# Side-chain substitutions in a minibinder against a Segatella copri glycosyltransferase

The target, a glycosyltransferase sequence from Segatella copri: MEKKKEEVTELTDYKWFCFNGEPFMMYVSHDNAEHATTDFFDMNYNRLPLRMKDPNSDNPPAKPKEFEEMREYAKVLSRHIPFLRVDFYVISHKVYFGELTFFHNAGFCKVKPDKWNIKLGKLVKL

The starting 64-residue minibinder: MSDRLVLRLAPRDSLPSPDPEPGPGEIVVRAGNSRAENIEILERVIEITGNREILDLYIDVLRE

The site centered on a target strand running from Val95 to Phe103, beside a helix carrying Tyr73, Val76 and Leu77 and a loop carrying Arg79 and His80. The binder's strand paired with the target's through backbone hydrogen bonds, while its two helices and N-terminal loop covered the surrounding side chains. Below, residues numbered above 64 are the target's, and lower numbers are the binder's unless stated otherwise.

All structures and binding effects here were computed, and none was measured. Each variant was built on, and compared with, the best design so far: the baseline.

## Val29Phe

Versus the baseline, Val29Phe was predicted to bind worse. This strand position kept its backbone hydrogen bond to the target's Leu100, and the new ring reached Phe97 and Leu100. However, Leu7 traded Phe88 for Leu77, and Leu57 lost Val76, suggesting that the extra bulk disturbed the surrounding fit.

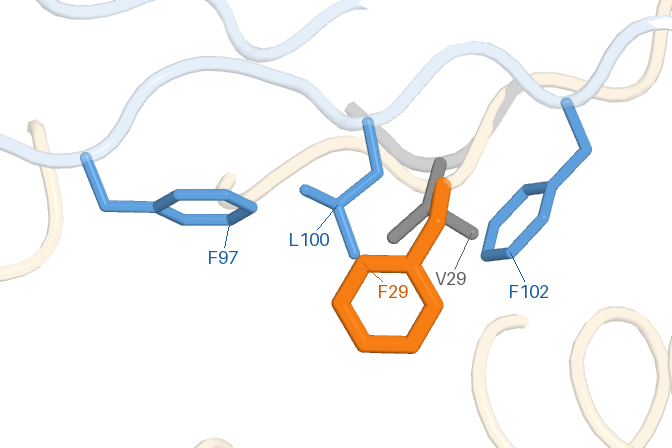
Val29Phe beside target Phe97, Leu100 and Phe102, with the old side chain gray, the new one orange and target residues blue. Only one of the repeated predictions is pictured each time, with dashes for its possible hydrogen bonds; some don't hold up in repeat predictions, and the text doesn't count them.

## Ala10Ser

With Ala10Ser, the binder was expected to bind less strongly. In the N-terminal loop, alanine had rested against the target's Tyr96, which serine only grazed. A polar hydroxyl may suit that aromatic surface less well than a plain methyl group.

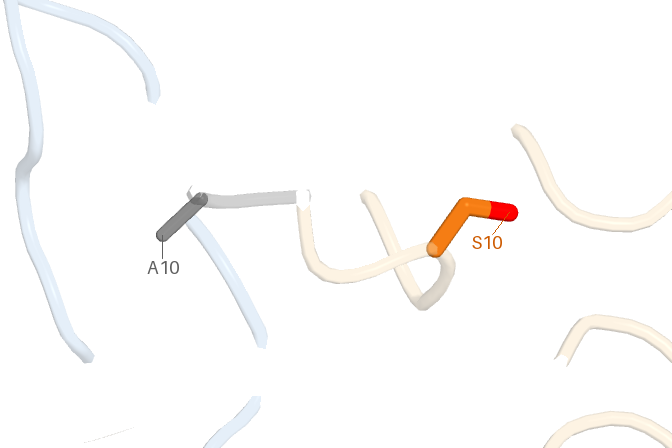
Ala10Ser, with the old binder overlaid on the new pose and no target residue near enough to draw.

## Leu42Val

Leu42Val came out worse than the baseline in predicted binding. Leucine had reached from the first helix to the target's Phe102, whereas valine made no lasting contact. It was probably too short to cover the ring.

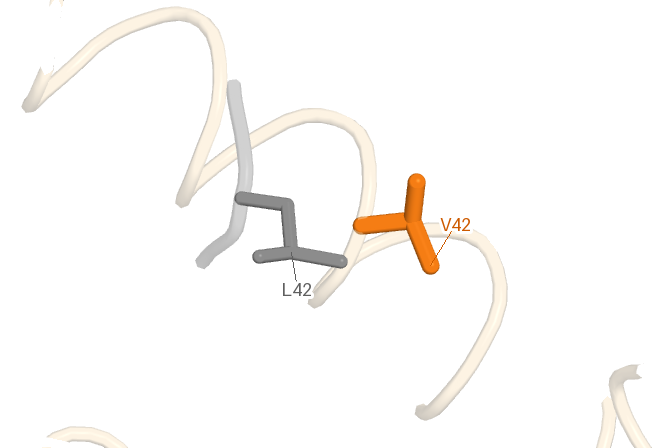
Leu42Val, with the old binder overlaid on the new pose and no target residue near enough to draw.

## Leu9Ala and Glu53Asp

Against the baseline, Leu9Ala with Glu53Asp was predicted to bind better. Loop residue 9 gave up most of its contact with the target's Phe97. On the second helix, the shorter Asp53 kept a hydrogen bond to His80 but lost the salt bridge to Arg79.

Meanwhile, Ala10 gained a backbone hydrogen bond to Phe97, and Leu62 reached Leu77. A smaller residue 9 may have let the loop settle closer, though neither substitution was tested alone. Both entered the baseline.

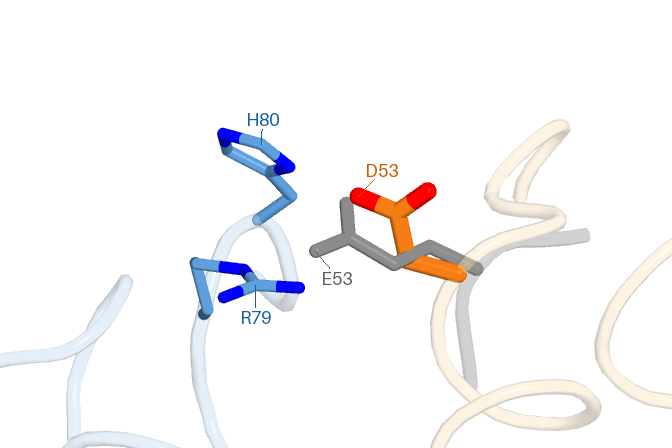
Glu53Asp beside target Arg79 and His80.

## Glu26Leu and Asn51Tyr

Carrying Glu26Leu and Asn51Tyr, the binder was expected to bind less strongly. Leu26 touched the target's Thr101 and Phe103, just as glutamate had. In the loop between the helices, Tyr51 exchanged a hydrogen bond to the His80 backbone for contact with Pro82, and elsewhere Ile27 lost His104. Either substitution could have been responsible.

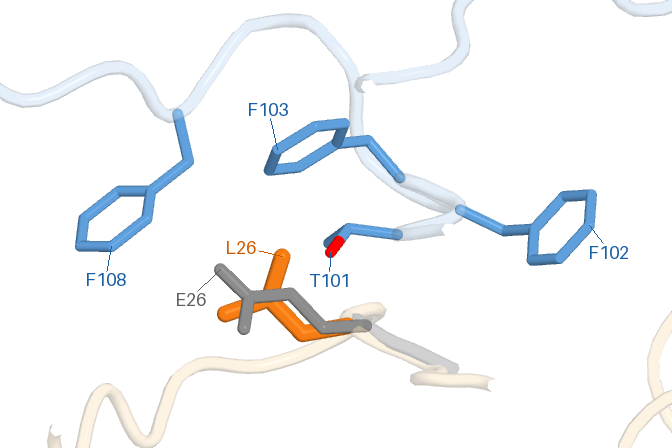
Glu26Leu beside target Thr101, Phe102, Phe103 and Phe108.

## Ala31Arg

Ala31Arg was far worse than the baseline in computed binding. Just past the binder's strand, alanine had nestled against the target's Phe97 and Gly98, forming a backbone hydrogen bond with the latter. Arginine held none of these contacts. So close an approach between backbones probably left no room for a long, charged side chain.

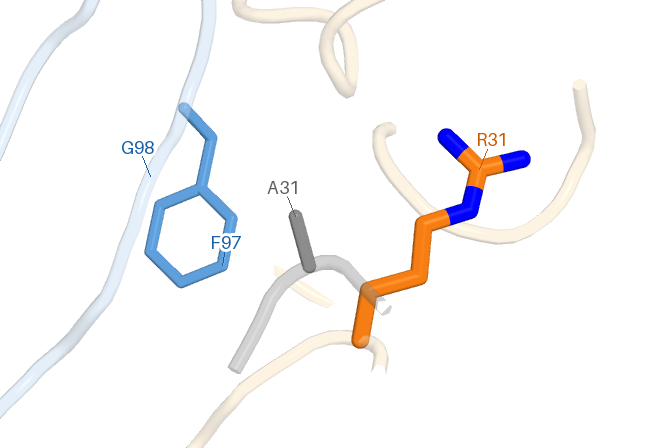
Ala31Arg beside target Phe97 and Gly98.

## Val28Ala and Asp53Asn

Versus the baseline, Val28Ala with Asp53Asn was predicted to bind about equally well. Strand residue 28 lost the target's Thr101 but kept Glu99, while Asn53 stayed against His80 without the hydrogen bond. Neither substitution was retained.

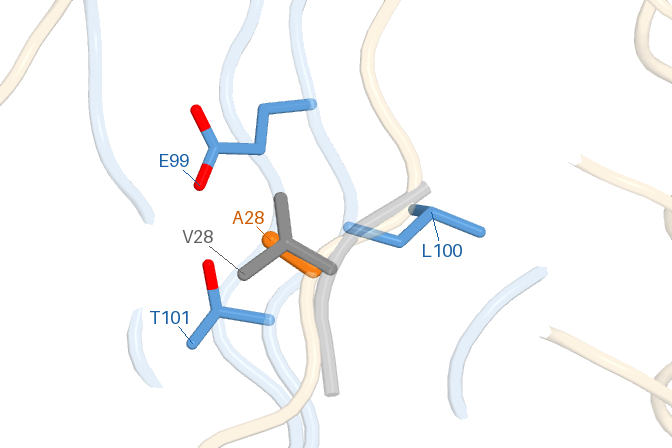
Val28Ala beside target Glu99, Leu100 and Thr101.

## Pro16Tyr

With Pro16Tyr, the binder was expected to bind less strongly. Proline had lain against the target's Tyr89, but the larger tyrosine merely brushed that ring and the target's Leu11. Proline's compact shape and restricted backbone may have held this loop in place.

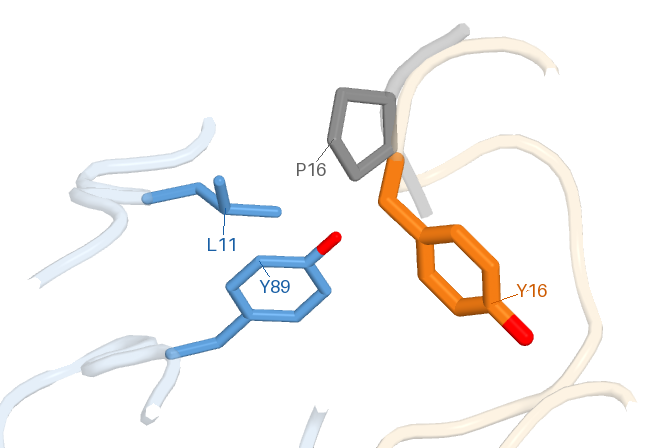
Pro16Tyr beside target Leu11 and Tyr89.

## Asn51Phe and Leu57Ile

Together, Asn51Phe and Leu57Ile gave far worse predicted binding. Phe51 met the target's Ile81 and Pro82 but lost the hydrogen bond to His80. On the second helix, residue 57 shifted from Val76 to Leu77. Val6 also lost a hydrogen bond to Tyr73, and Leu62 lost Leu77. The disruption was widespread, and neither substitution could be singled out.

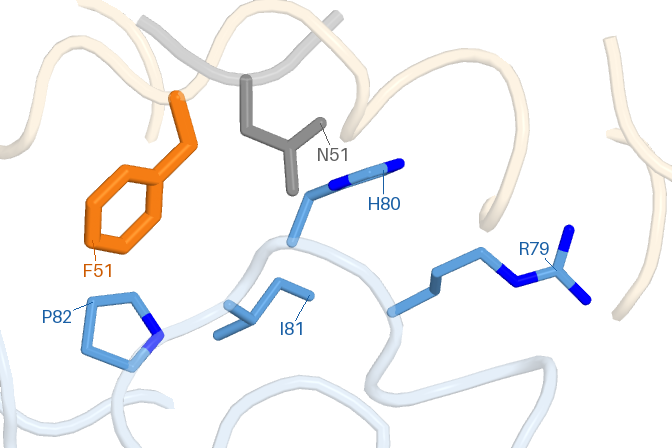
Asn51Phe beside target Arg79, His80, Ile81 and Pro82.

## Ile27Val and Asn51Asp

Relative to the baseline, Ile27Val with Asn51Asp was predicted to bind about equally well. Val27 preserved the backbone hydrogen bond to the target's Phe102 and the contact with His104. Asp51 touched His80 without bonding to its backbone, while Asp53 gained a salt bridge to Arg79. These changes may have offset each other, and the baseline stayed.

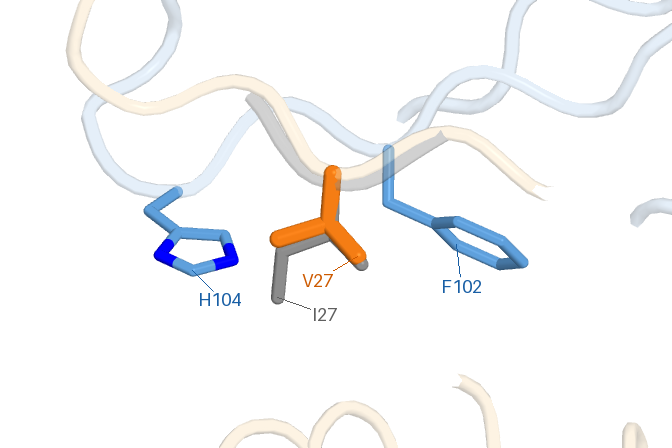
Ile27Val beside target Phe102 and His104.

## Glu26His and Val29Ile

Given Glu26His and Val29Ile, the binder was expected to bind far less strongly. His26 kept the target's Phe103 but lost Thr101. Ile29 retained its backbone hydrogen bond and added contact with Leu100 and Phe102, while Leu42 lost Phe102. As with Val29Phe, a larger residue 29 may have displaced its neighbors, although His26 could also have contributed.

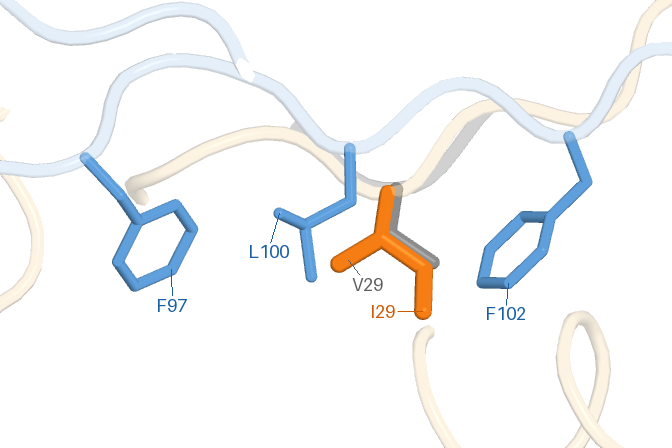
Val29Ile beside target Phe97, Leu100 and Phe102.

## Val28Ala

On its own, Val28Ala roughly matched the baseline in predicted binding. It again kept the target's Glu99 and lost Thr101, so that contact seemed dispensable. The result also suggested that Asp53Asn had mattered little in the earlier pair. Val28 remained.

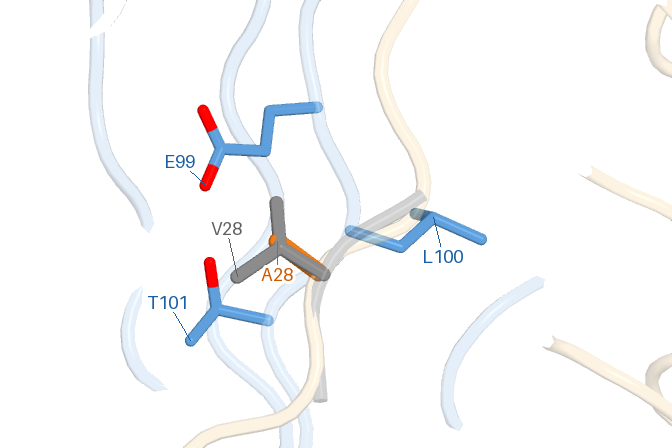
Val28Ala beside target Glu99, Leu100 and Thr101.

## Leu5Asn and Gly25Leu

Versus the baseline, Leu5Asn with Gly25Leu was predicted to bind worse. Near the N-terminus, Asn5 gained a hydrogen bond to the target's Tyr73 but lost Val76. Just before the strand, Leu25 kept its backbone bond to His104 and added contact with His104 and Gly107, while Ile27 lost His104 and Leu62 lost Leu77. A polar residue on a hydrophobic patch and crowding near His104 were both plausible costs.

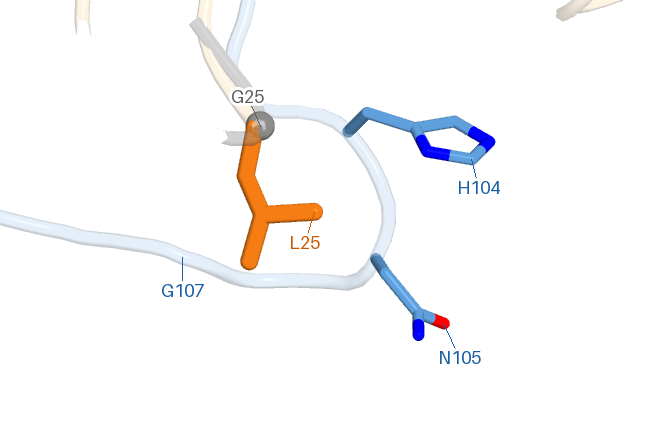
Gly25Leu beside target His104, Asn105 and Gly107.

## Ala10Ile and Ile48Val

With Ala10Ile and Ile48Val, the binder was expected to bind less strongly. Ile10 kept alanine's contacts and added the target's Ile91, but neighboring Pro11 lost Tyr96, and Leu62 lost Leu77. On the first helix, Val48 still reached His104. The bulkier residue 10 may have nudged the loop aside, though its effect was not isolated.

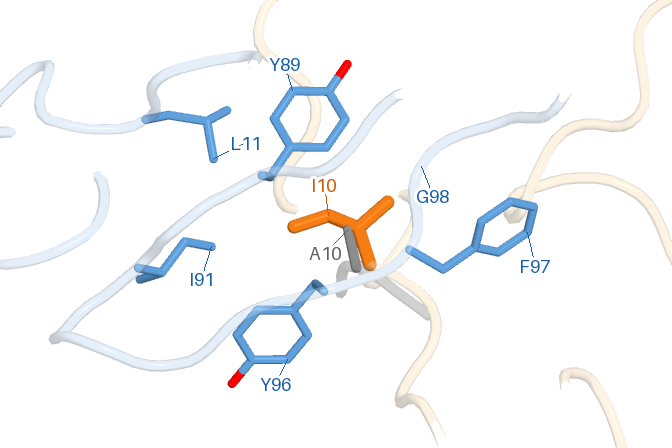
Ala10Ile beside target Tyr89, Ile91, Tyr96 and Phe97.

## Leu5Met and Asp53Glu

Leu5Met with Asp53Glu improved on the baseline in computed binding. Met5 covered the target's Tyr73 and Val76 as leucine had, perhaps fitting more easily with its flexible chain. Restoring the longer Glu53 recovered the Arg79 salt bridge while keeping the His80 hydrogen bond. Either or both could have helped, and both joined Ala9 in the baseline.

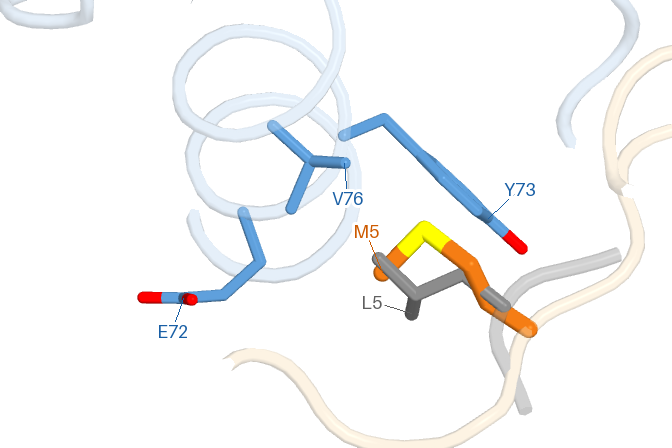
Leu5Met beside target Glu72, Tyr73 and Val76.

## Arg30Glu and Leu42Phe

Against the baseline, Arg30Glu with Leu42Phe was predicted to bind far worse, and the complex could not be modelled reliably. Strand residue Arg30 had formed a salt bridge with the target's Glu99, and Leu42 had met Phe102. Glutamate would face a like charge, and phenylalanine might crowd the target's ring, but the uncertain structure could confirm neither idea.

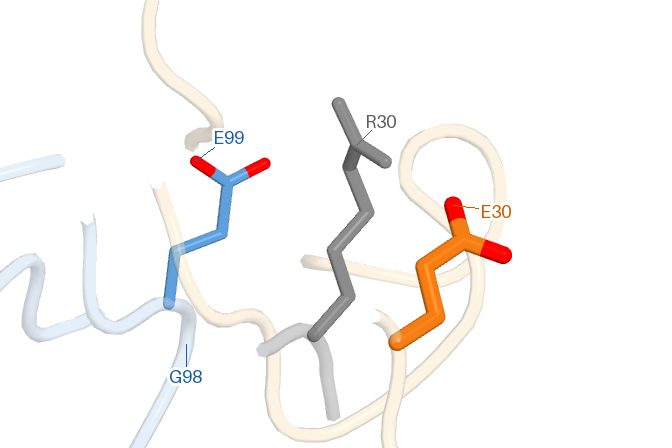
Arg30Glu beside target Gly98 and Glu99, with the variant overlaid on the earlier design's pose.

## Met5Pro and Ala9Leu

Carrying Met5Pro and Ala9Leu, the binder was expected to bind less strongly. Pro5 lost the target's Val76 and only skimmed Tyr73. Leu9 regained contact with Phe97, while Leu57 lost Leu77. Proline probably covered the target helix poorly, but the return of Leu9 may also have cost something.

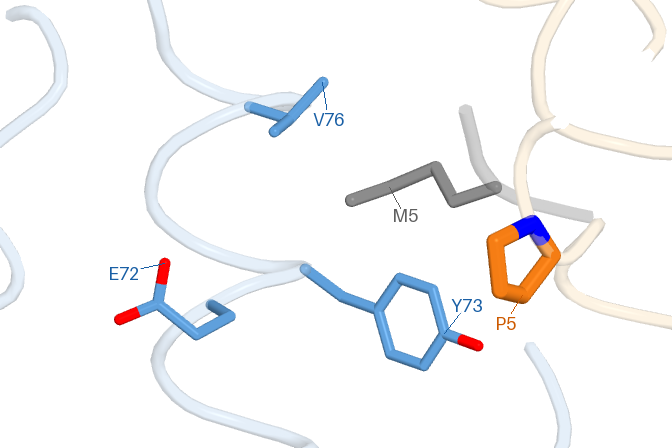
Met5Pro beside target Glu72, Tyr73 and Val76.

## Leu62Ile

Leu62Ile surpassed the baseline in predicted binding and was carried forward. Near the C-terminus, isoleucine kept the target's Phe97 but gave up Leu77. Leu57 also lost Leu77, while Glu53 gained closer contact with Arg79. The contacts did not clearly explain the gain; the different branching may have let the second helix sit better.

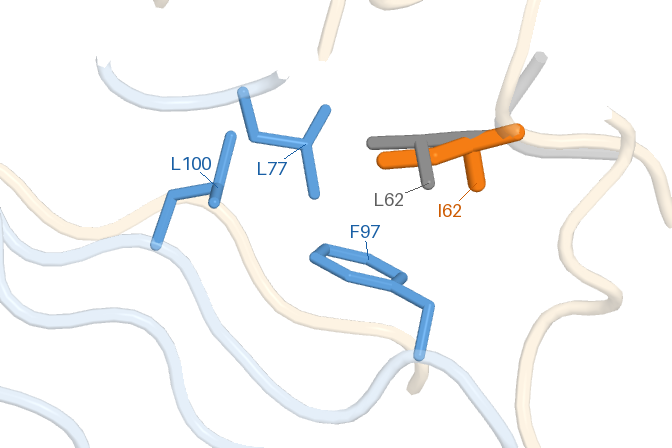
Leu62Ile beside target Leu77, Phe97 and Leu100.

## Asn51Asp and Ile62Leu

Versus the baseline, Asn51Asp with Ile62Leu was predicted to bind worse. Asp51 hydrogen-bonded to the target's His80, though no longer to its backbone. Leu62 regained Leu77, and Glu53 lost its closer contact with Arg79. Undoing Leu62Ile might account for the decline, leaving the role of Asp51 unresolved.

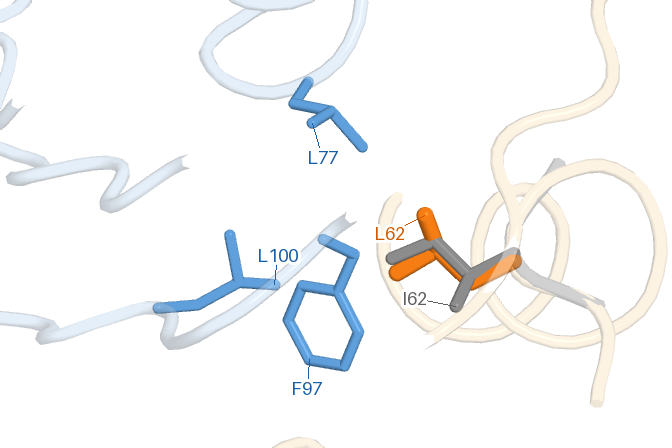
Ile62Leu beside target Leu77, Phe97 and Leu100.

## The final design

The best design overall: MSDRMVLRAAPRDSLPSPDPEPGPGEIVVRAGNSRAENIEILERVIEITGNREILDLYIDVIRE

It differed from the start by Leu5Met, Leu9Ala and Leu62Ile, with Glu53 restored. It was predicted to bind far better than the starting design, and its interface was modelled with confidence.

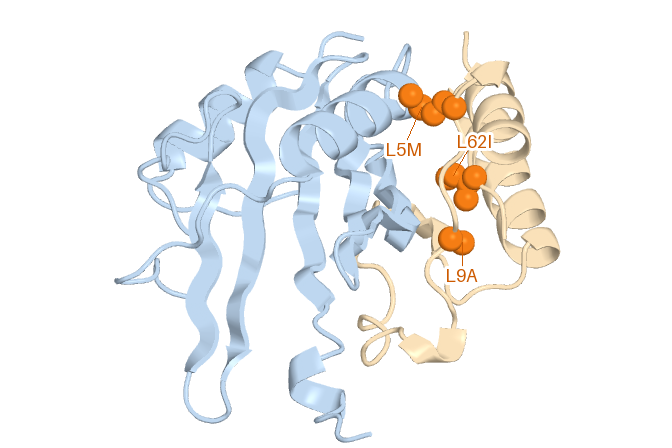
The final complex, with the target pale blue, the binder pale orange and side chains that differ from the start shown as orange spheres.

## What this target wants

The predictions favored backbone pairing of binder residues 25, 27, 29 and 31 with the target's His104, Phe102, Leu100 and Gly98, supported by residues 8 and 10 bonding to Phe97. Compact side chains suited this core: valine at 29 and alanine at 10 and 31. Position 28 tolerated either valine or alanine.

Around it, they favored hydrophobic residues of the right reach: Leu42 at the target's Phe102, Ile62 at Phe97 and Pro16 at Tyr89. The best design also had Met5 across Tyr73 and Val76 and a small Ala9, though both arrived in paired substitutions. Its polar contacts came from Arg30 at Glu99, Asn51 at the His80 backbone, and Glu53 at Arg79 and His80, none of which was shown to be essential alone.

The predictions argued against bulk at 29 or 31, a shorter residue at 42, serine at 10 and tyrosine at 16. With less certainty, they also disfavored aromatics at 51, asparagine or proline at 5, and an acid at 30. A larger side chain often gained a contact while its neighbors lost theirs, so the predictions favored substitutions that preserved the surrounding fit.